# Shaping an antibody interface against an acylphosphatase

The target is an acylphosphatase from Candidatus Micrarchaeota: MVFAIHIQVFGAVQGVFFRANTQAMASKLNLVGWVTNKKDGSVEILAEGSRSSLEKLLEWCYHGPENAHVKELEFAWVEPKNNSKEFSVIR

The starting binder is an antibody Fv with heavy and light variable domains: VH: QVQLVQSGAEVKKPGSSVKVSCKASGGTFSNFYIGWVRQAPGQGLEWMGVINASSGVTDYPQRFQGRVTITADESTATAYMELRSLRSDDTAVYYCARLKFLRGGITYFDYWGQGTLVTVSS VL: DIQMTQSPSSLSASVGDRVTITCRASDMVFGFVNWYQHKPGEAPKLLIYSASNLYTGVPSRFSGSGSGTDFTLTINNLQPEDFATYYCQQTYSDDFSFGGGTKVEIK

Predicted structure:
């Protein structure tokens, strides 16, 4: 069963390669979707795949890469769109 | 004191590739982020991408995506930047530099290599 | 992509002058702007990080200010060794773009 999650990460999370590290983690977990930087300083993620892999990605996002400082995270389970074939960094 | 020493100047033909090395001494290489910056004649500084020496995770700006590959070898404390499908406008001095990270997302280049001139002549 | 626009592109000044260089970001970068000095035949050298913090070993005649989108590098009491090209850089987004540079010529 394919699930989807929308995650928004707040804190000192831009300029620390959060997006590249998210892509690496998501690819290892066989997830598809995307990650992008928002103008308000947050990082936004949409990921699709197995529930167990999405939960692992979410758990990682609470900490992020070593140089990030995550202050707050918001997430919601959403309808999968099934229109991605890889996990992409959107610049 | 960290020191970055780069490989020597190269002359290349269009369509070929170049691989510039950046050997680190001092500090613990596995804790380094190594970035690459170039300067074409008469131009400013241009960001080319970065590698985390321990994880191997890389990030490249869109204009270099698909043409540049940055790698690191922990055993020799050396990072490499390979630029493929060279054009005459790739003639530039190429620098490696260490990225330093501080709290709050503060990032800067504190140590730089001496630069490597790559000339692409047709 | 965040573009950094420096002005002026070049300037001439005398020893002892106060020089001001500006840098404007195309989008919000808050305080994540660095300044580098680059002399011919040498590697770039960090002067200011996070808009206003003086890097270790840099003379106090250099200062930085600004936040949001507008940033300034000031050199007080310009010295002969200060002729160089100066670059701003944003690190707010991961594309780490540089300004076009400002060449300072000393007469």
């Amino acid at each position: 069963m394919v699930f989807a999650i929308h995650i928004q990460v707040f804190g000192a999370v831009q300029g620390v390669f959060f997006r590249a590290n998210t892509q690496a983690m998501a690819s290892k977990l066989n997830l598809v979707g995307w990650v992008t930087n928002k103008k308000d300083g947050s990082v936004e993620i949409l990921a699709e795949g197995s529930r167990s892999s999405l939960e692992k990605l979410l758990e990682w996002c609470y900490h992020g890469p070593e140089n990030a400082h995550v202050k707050e995270l918001e997430f919601a389970w959403v309808e999968p769109k099934n229109n991605s074939k890889e996990f992409s960094v959107i610049r | 004191q960290v020191q970055l020493v780069q490989s020597g100047a190269e002359v290349k033909k269009p369509g070929s590739s170049v691989k510039v090395s950046c050997k680190a001494s001092g500090g613990t290489f596995s804790n380094f982020y190594i970035g690459w910056v170039r300067q074409a004649p008469g131009q400013g500084l241009e960001w080319m991408g970065v590698i985390n020496a321990s994880s191997g995770v890389t990030d490249y700006p869109q204009r270099f995506q698909g043409r540049v590959t940055i790698t690191a070898d922990e055993s020799t404390a050396t990072a490499y930047m390979e630029l493929r499908s060279l054009r005459s406008d790739d003639t530039a001095v190429y620098y490696c530099a260490r990225l330093k990270f501080l709290r709050g997302g503060i990032t800067y280049f504190d140590y730089w290599g001496q630069g490597t001139l790559v000339t692409v002549s047709s | 992509d965040i573009q950094m626009t420096q002005s002026p592109s070049s300037l001439s000044a005398s020893v002892g002058d106060r020089v001001t260089i500006t840098c404007r970001a195309s989008d919000m970068v808050f305080g994540f702007v660095n300044w580098y000095q680059h002399k011919p035949g040498e590697a770039p050298k960090l002067l200011i990080y996070s808009a206003s913090n003086l890097y270790t070993g840099v003379p106090s005649r250099f200062s930085g200010s600004g936040s949001g989108t507008d940033f300034t590098l000031t050199i007080n009491n310009l010295q002969p060794e200060d002729f160089a090209t100066y670059y701003c850089q944003q690190t707010y987004s991961d594309d780490f773009s540089f300004g076009g540079g400002t060449k300072v010529e000393i007469k």

The site on the target includes a loop of Gln14, Gly15, Val16 and Phe17, which leads from Ala12 on a strand into a helix bearing Phe18, Arg19, Ala20, Asn21 and Ala24. Around these lie Asn37 and Val89 on strands and Lys39, Asn67 and Arg91 in loops.

Every structure and effect on binding here is computed, not measured. Binder residues are marked heavy or light and numbered sequentially along each chain. Each variant is made from, and compared with, the current lead, the best design up to that point.

## The heavy and light binding loops

What happens when heavy Tyr33Phe in CDR-H1 is combined with heavy Gly105Leu in CDR-H3?

Predicted affinity falls. One edit removes a hydroxyl, and the other puts a branched hydrocarbon on a flexible glycine position. Neither the starting design nor this variant can be placed reliably on the target, so contacts cannot explain the result. The starting design remains the current lead.

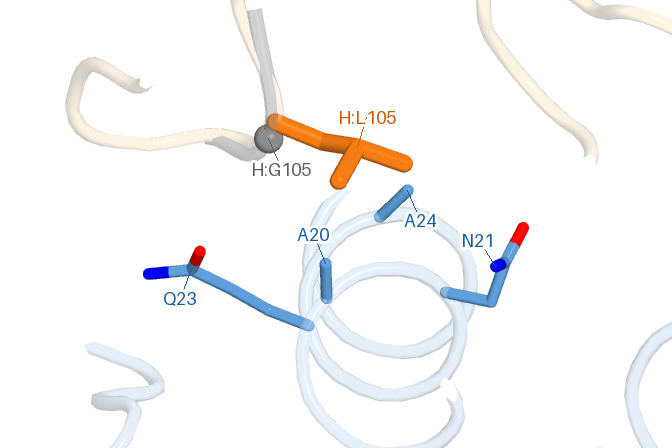
Heavy Gly105Leu is shown with target Ala20, Asn21, Gln23 and Ala24, with the old binder laid onto the new pose, the old side chain gray, the new one orange and target residues blue. The close-ups each come from a single predicted structure, whose polar contacts are dashed; the text follows the consensus of the predictions, so the two can differ.

How does the design respond to heavy Asp59Asn in CDR-H2 with light Asp27Thr in CDR-L1?

Its predicted affinity is lower, and both edits are dropped. Each trades a negative charge for a neutral polar group of similar size. The binding geometry is uncertain before and after, leaving the cause unknown.

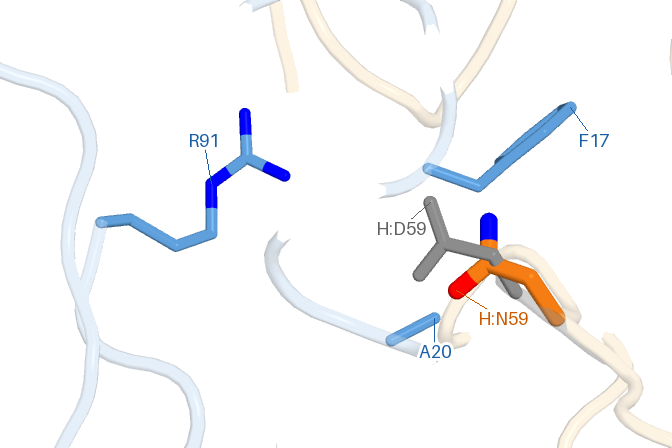
Heavy Asp59Asn is shown with target Phe17, Ala20 and Arg91.

What does heavy Gly104Trp in CDR-H3 do on its own?

Predicted affinity decreases, so the glycine stays. A large indole ring could crowd the loop or restrict its backbone, but this is an inference from chemistry, with no dependable contacts to support it.

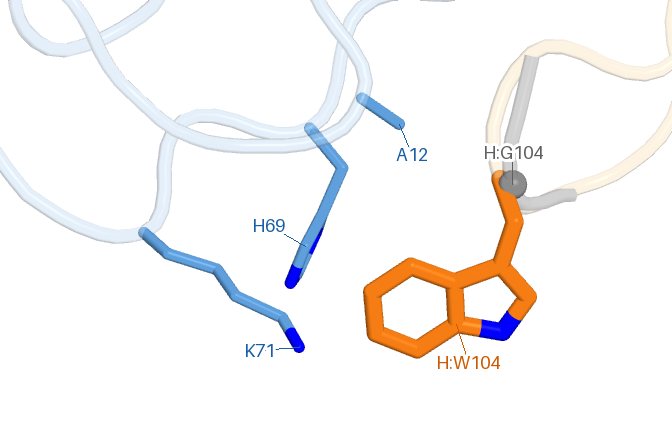
Heavy Gly104Trp appears with target Ala12, His69 and Lys71.

What follows from heavy Val50Ile and heavy Thr58Val, both in CDR-H2?

Predicted affinity is lower than for the current lead, and the pair is set aside. The first edit adds a carbon and the second swaps a hydroxyl for a methyl group. The loop becomes more hydrophobic, but its position on the target is still unresolved.

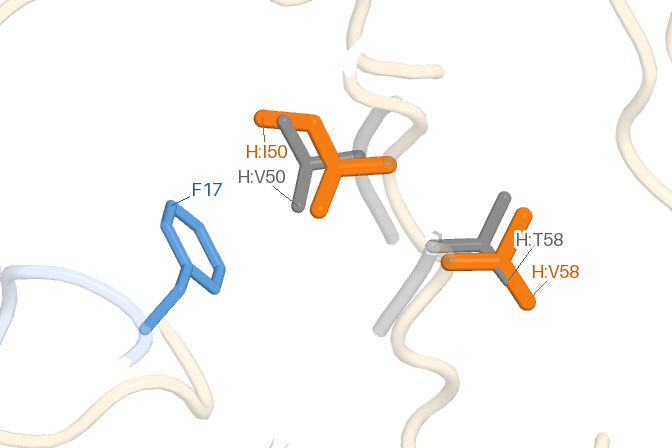
Heavy Val50Ile and heavy Thr58Val are shown with target Phe17.

How does light Phe30Tyr in CDR-L1 compare with the current lead?

Its predicted affinity falls, and the edit is not kept. Tyrosine preserves the aromatic ring and adds a hydroxyl, but the modelled complex is too uncertain to say whether that group finds a partner.

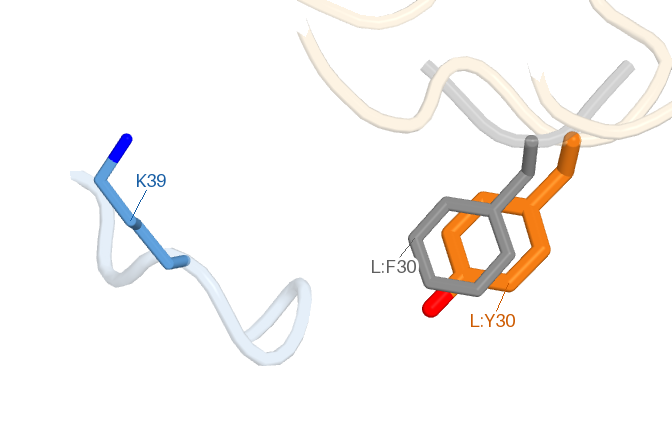
Light Phe30Tyr is shown with target Lys39.

What is the effect of reversing a charge in CDR-L1 with light Asp27Arg?

Predicted affinity decreases, and the aspartate stays. A positive side chain might suit a site with lysine and arginines poorly, although no trustworthy pose shows repulsion. The earlier threonine variant also gives up this negative charge, alongside another edit.

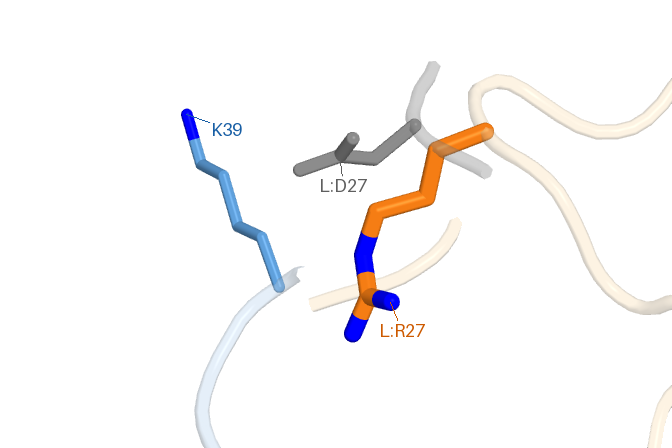
Light Asp27Arg appears with target Lys39.

## Aromatic positions in CDR-L3 and CDR-H3

What happens when heavy Val50Ile is paired with light Tyr92Glu in CDR-L3?

The pair has lower predicted affinity and is discarded. An acid replaces an aromatic ring on the light chain while a heavy-chain hydrocarbon grows. With two edits and no reliable placement, neither can be singled out.

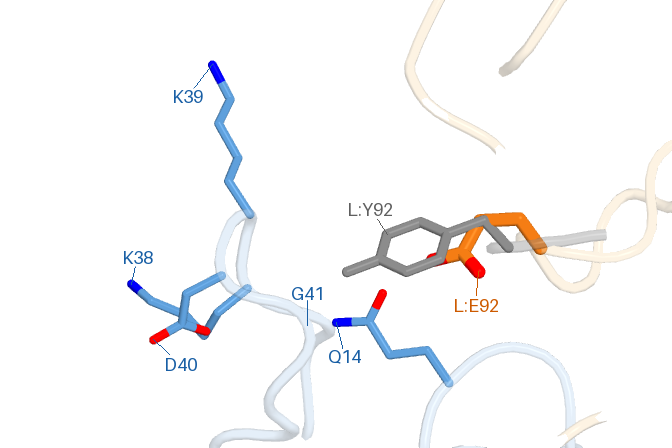
Light Tyr92Glu is shown with target Gln14, Lys38, Lys39, Asp40 and Gly41.

How does heavy Phe101Trp in CDR-H3 fare alongside light Phe30Tyr?

Predicted affinity falls, leaving the starting design as the current lead. Both positions stay aromatic while gaining size and a hydrogen-bonding group. The arrangement of the complex remains in doubt and offers no explanation.

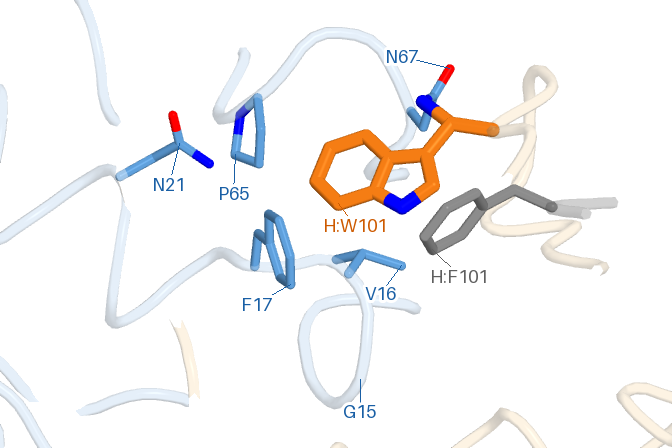
Heavy Phe101Trp is shown with target Gly15, Val16, Phe17, Asn21, Pro65 and Asn67.

What does light Tyr92Gln do by itself?

Predicted affinity rises, and this variant becomes the current lead. Unlike the starting design, it has a well-defined place on the target. Light Gln92 hydrogen-bonds to target Gln14, and its backbone forms a hydrogen bond with the backbone of target Gly15.

A flexible, neutral amide plausibly fits this polar loop better than a bulky ring. It can also donate a hydrogen bond, which charged glutamate cannot, although the accompanying heavy-chain edit clouds comparison with the glutamate variant.

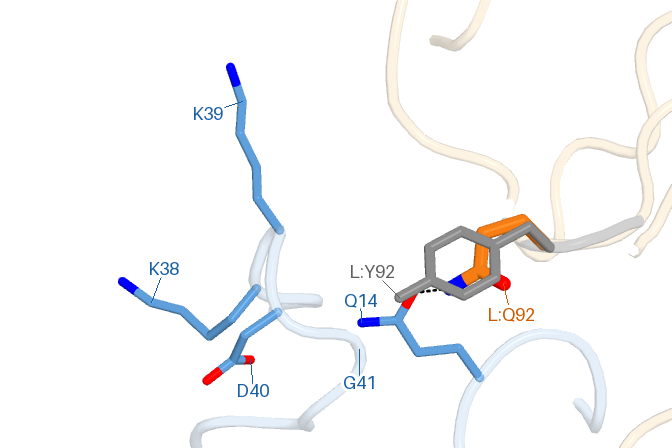
Light Tyr92Gln is shown with target Gln14, Lys38, Lys39, Asp40 and Gly41.

## Around target Gly15, Phe17 and Arg91

What comes of heavy Gly104Ala together with heavy Thr107Leu in CDR-H3?

Predicted affinity is lower, and neither edit is carried forward. Heavy Gly104 grazes target Ala12, whereas the alanine has no persistent contact. Heavy Thr107 hydrogen-bonds to the backbone of target Gly15, which leucine, lacking a hydroxyl, only brushes. Elsewhere, light Asp94 gains packing against target Gly15. Added bulk in CDR-H3 or the lost bond may contribute, but the variant does not separate them.

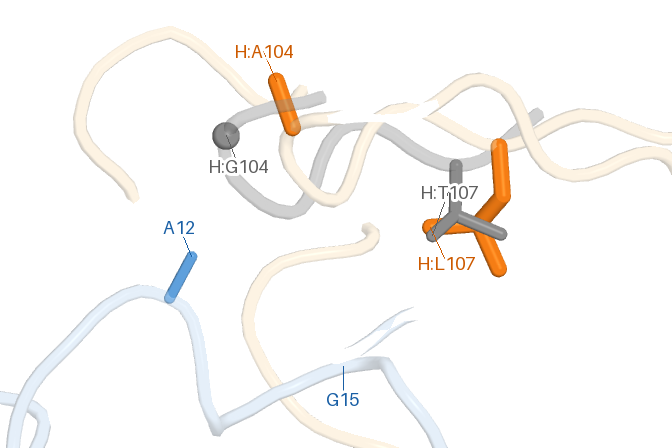
Heavy Gly104Ala and heavy Thr107Leu appear with target Ala12 and Gly15.

How does the current lead respond to heavy Asp59Trp in CDR-H2 and light Ser93Asp in CDR-L3?

Predicted affinity increases, and both edits join light Tyr92Gln in the current lead. Heavy Asp59 rests against target Phe17 and Ala20 and forms a salt bridge with target Arg91. Tryptophan gives up that bridge but spreads across target Phe17, Arg19, Ala20, Val89 and Arg91. Heavy Gln62 also comes to lie against target Arg91.

Light Ser93 has glancing contact with target Gly15 and Asn37, and the aspartate keeps only that with Gly15. The broad indole is the likelier contributor, since it suits both hydrophobic groups and long arginine side chains, but neither edit is tested alone.

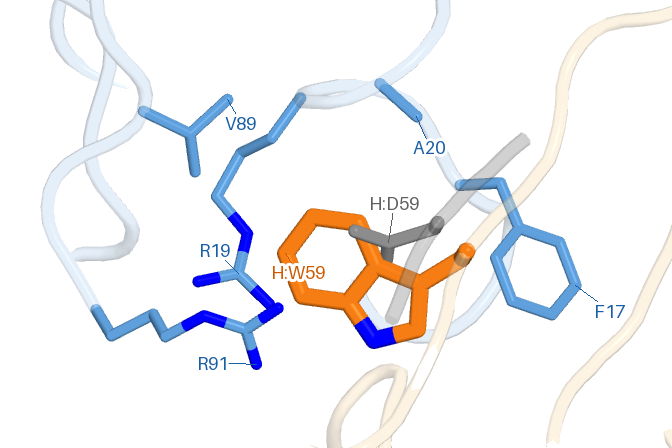
Heavy Asp59Trp is shown with target Phe17, Arg19, Ala20, Val89 and Arg91.

What is the result of heavy Val50Thr with light Asp27Glu?

Predicted affinity falls sharply, so the current lead stands. Valine and threonine at heavy position 50 both sit against target Phe17. Light Asp27 has a faint contact with target Lys39 that glutamate does not sustain, and light Phe96 loses its packing against target Gly15.

Threonine resembles valine in shape but brings a hydroxyl to a hydrophobic contact, where shedding water may be costly. That is a plausible cause, though the light-chain edit may share responsibility.

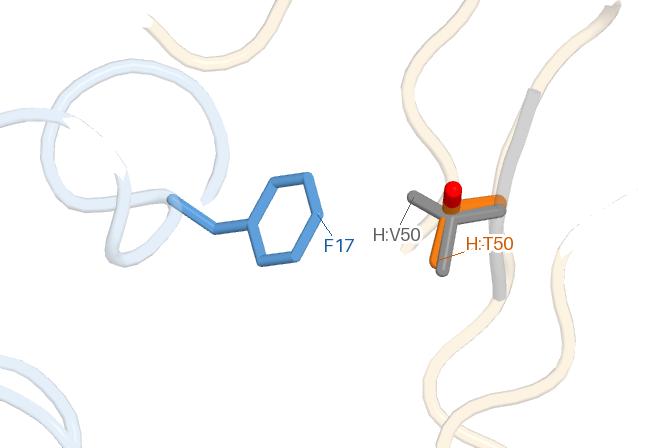
Heavy Val50Thr is shown with target Phe17.

## CDR-H3 and the light-chain edge

What happens with heavy Phe101Ile and heavy Gly105Ile, both in CDR-H3?

Predicted affinity is much lower, and the edits are dropped. In the current lead, heavy Phe101 lies against target Val16, Phe17 and Asn67, while heavy Gly105 skims target Ala12 and Val16. With the isoleucines, the binder can no longer be placed reliably. A branched chain may substitute poorly for the flat ring, or may not fit where the glycine sits.

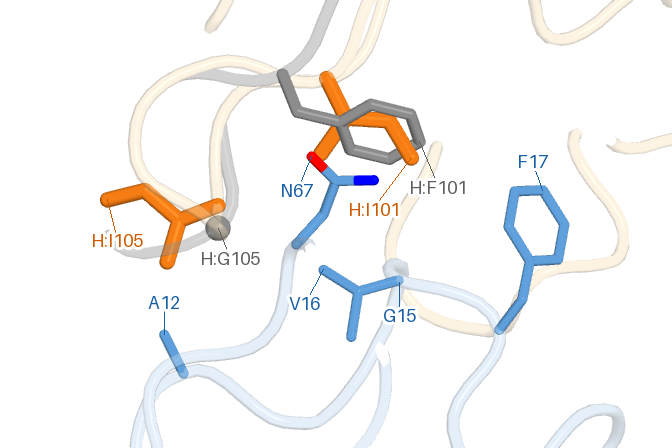
Heavy Phe101Ile and heavy Gly105Ile appear with target Ala12, Gly15, Val16, Phe17 and Asn67.

How does heavy Thr107Gly in CDR-H3 fare with light Phe30Pro in CDR-L1?

Predicted affinity is higher, and both edits enter the current lead. Beforehand, heavy Thr107 has only a slight contact with target Gly15, as does light Phe30 with target Lys39. Neither replacement touches the target steadily.

The gains appear in CDR-L3: light Asp93 makes a backbone hydrogen bond to target Arg19, and light Asp94 settles against target Gly15 as light Phe96 loses that contact. Glycine and proline both alter backbone preferences, so the loops may be reseating. The effect seems indirect and cannot be assigned to either edit.

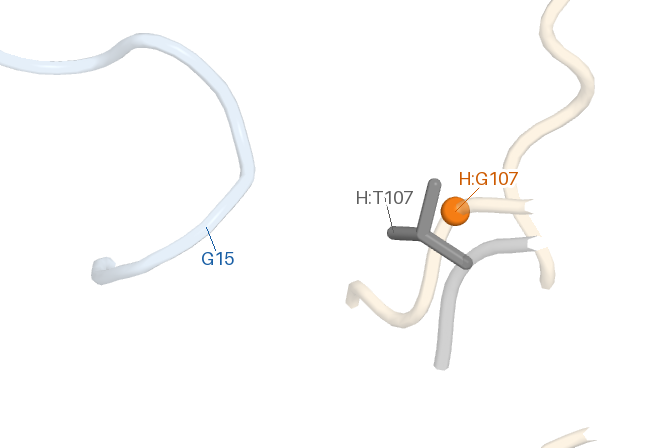
Heavy Thr107Gly is shown with target Gly15.

What follows from heavy Gly104Val combined with light Asp93Tyr?

Predicted affinity decreases steeply, and the variant is discarded. In the current lead, heavy Gly104 just reaches target Ala12 and light Asp93 has its backbone hydrogen bond to target Arg19. After the edits, no dependable pose remains. Tryptophan, alanine and valine at heavy position 104 all occur in variants with lower predicted affinity, suggesting a need for glycine's size or flexibility. Replacing an acid with a bulky ring in CDR-L3 may also matter.

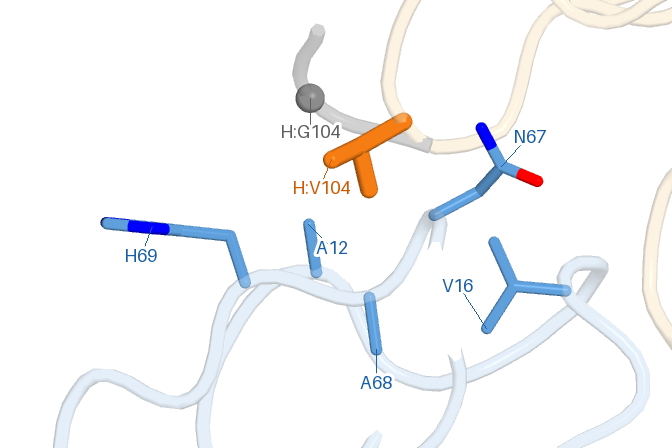
Heavy Gly104Val is shown with target Ala12, Val16, Asn67, Ala68 and His69.

## The whole interface

The best design carries light Tyr92Gln, heavy Asp59Trp, light Ser93Asp, heavy Thr107Gly and light Phe30Pro. Its predicted affinity is far higher than that of the starting design, and its interface is modelled with confidence.

Its sequence is: VH: QVQLVQSGAEVKKPGSSVKVSCKASGGTFSNFYIGWVRQAPGQGLEWMGVINASSGVTWYPQRFQGRVTITADESTATAYMELRSLRSDDTAVYYCARLKFLRGGIGYFDYWGQGTLVTVSS VL: DIQMTQSPSSLSASVGDRVTITCRASDMVPGFVNWYQHKPGEAPKLLIYSASNLYTGVPSRFSGSGSGTDFTLTINNLQPEDFATYYCQQTQDDDFSFGGGTKVEIK

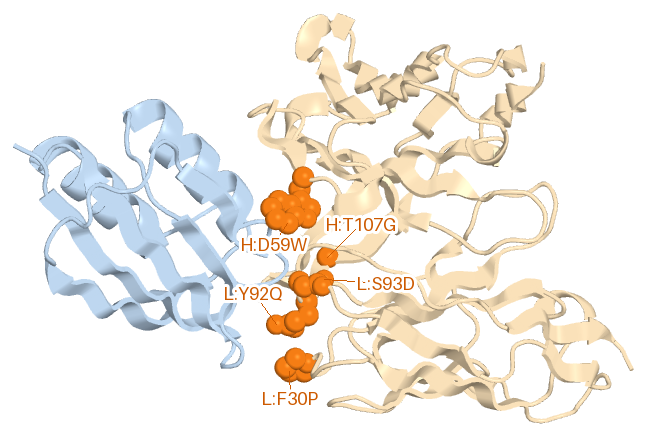
The whole final complex is shown with the target pale blue, the binder pale orange and the side chains that differ from the start as orange spheres.

The predictions favor a hydrophobic cradle for target Phe17, built from heavy Val50, Trp59, Leu99 and Phe101 and light Phe96. The broad ring of heavy Trp59 also reaches target Arg19, Ala20, Val89 and Arg91, while heavy Val57 covers target Ala20 and Asn21.

Around that core, they favor polar partners for the target's loop and acids for its arginines. Light Gln92 supplies a neutral amide near target Gln14. Light Asp94 hydrogen-bonds to the backbone of target Gly15, Val16 and Phe17 and forms a salt bridge with target Arg19, which also bonds to the backbone of light Asp93. Target Arg91 receives a salt bridge from light Asp95 and hydrogen bonds from heavy Gln62 and the backbone of heavy Tyr60, both in the framework. Several of these positions are never edited, so their importance rests on modelled contacts alone.

The predictions also favor glycine at heavy positions 104, 105 and 107, with proline at light position 30. They argue against bulk at those glycines, a polar group at heavy position 50, and replacing heavy Phe101 or light Asp27. Most of these cautions come from paired edits and are correspondingly tentative.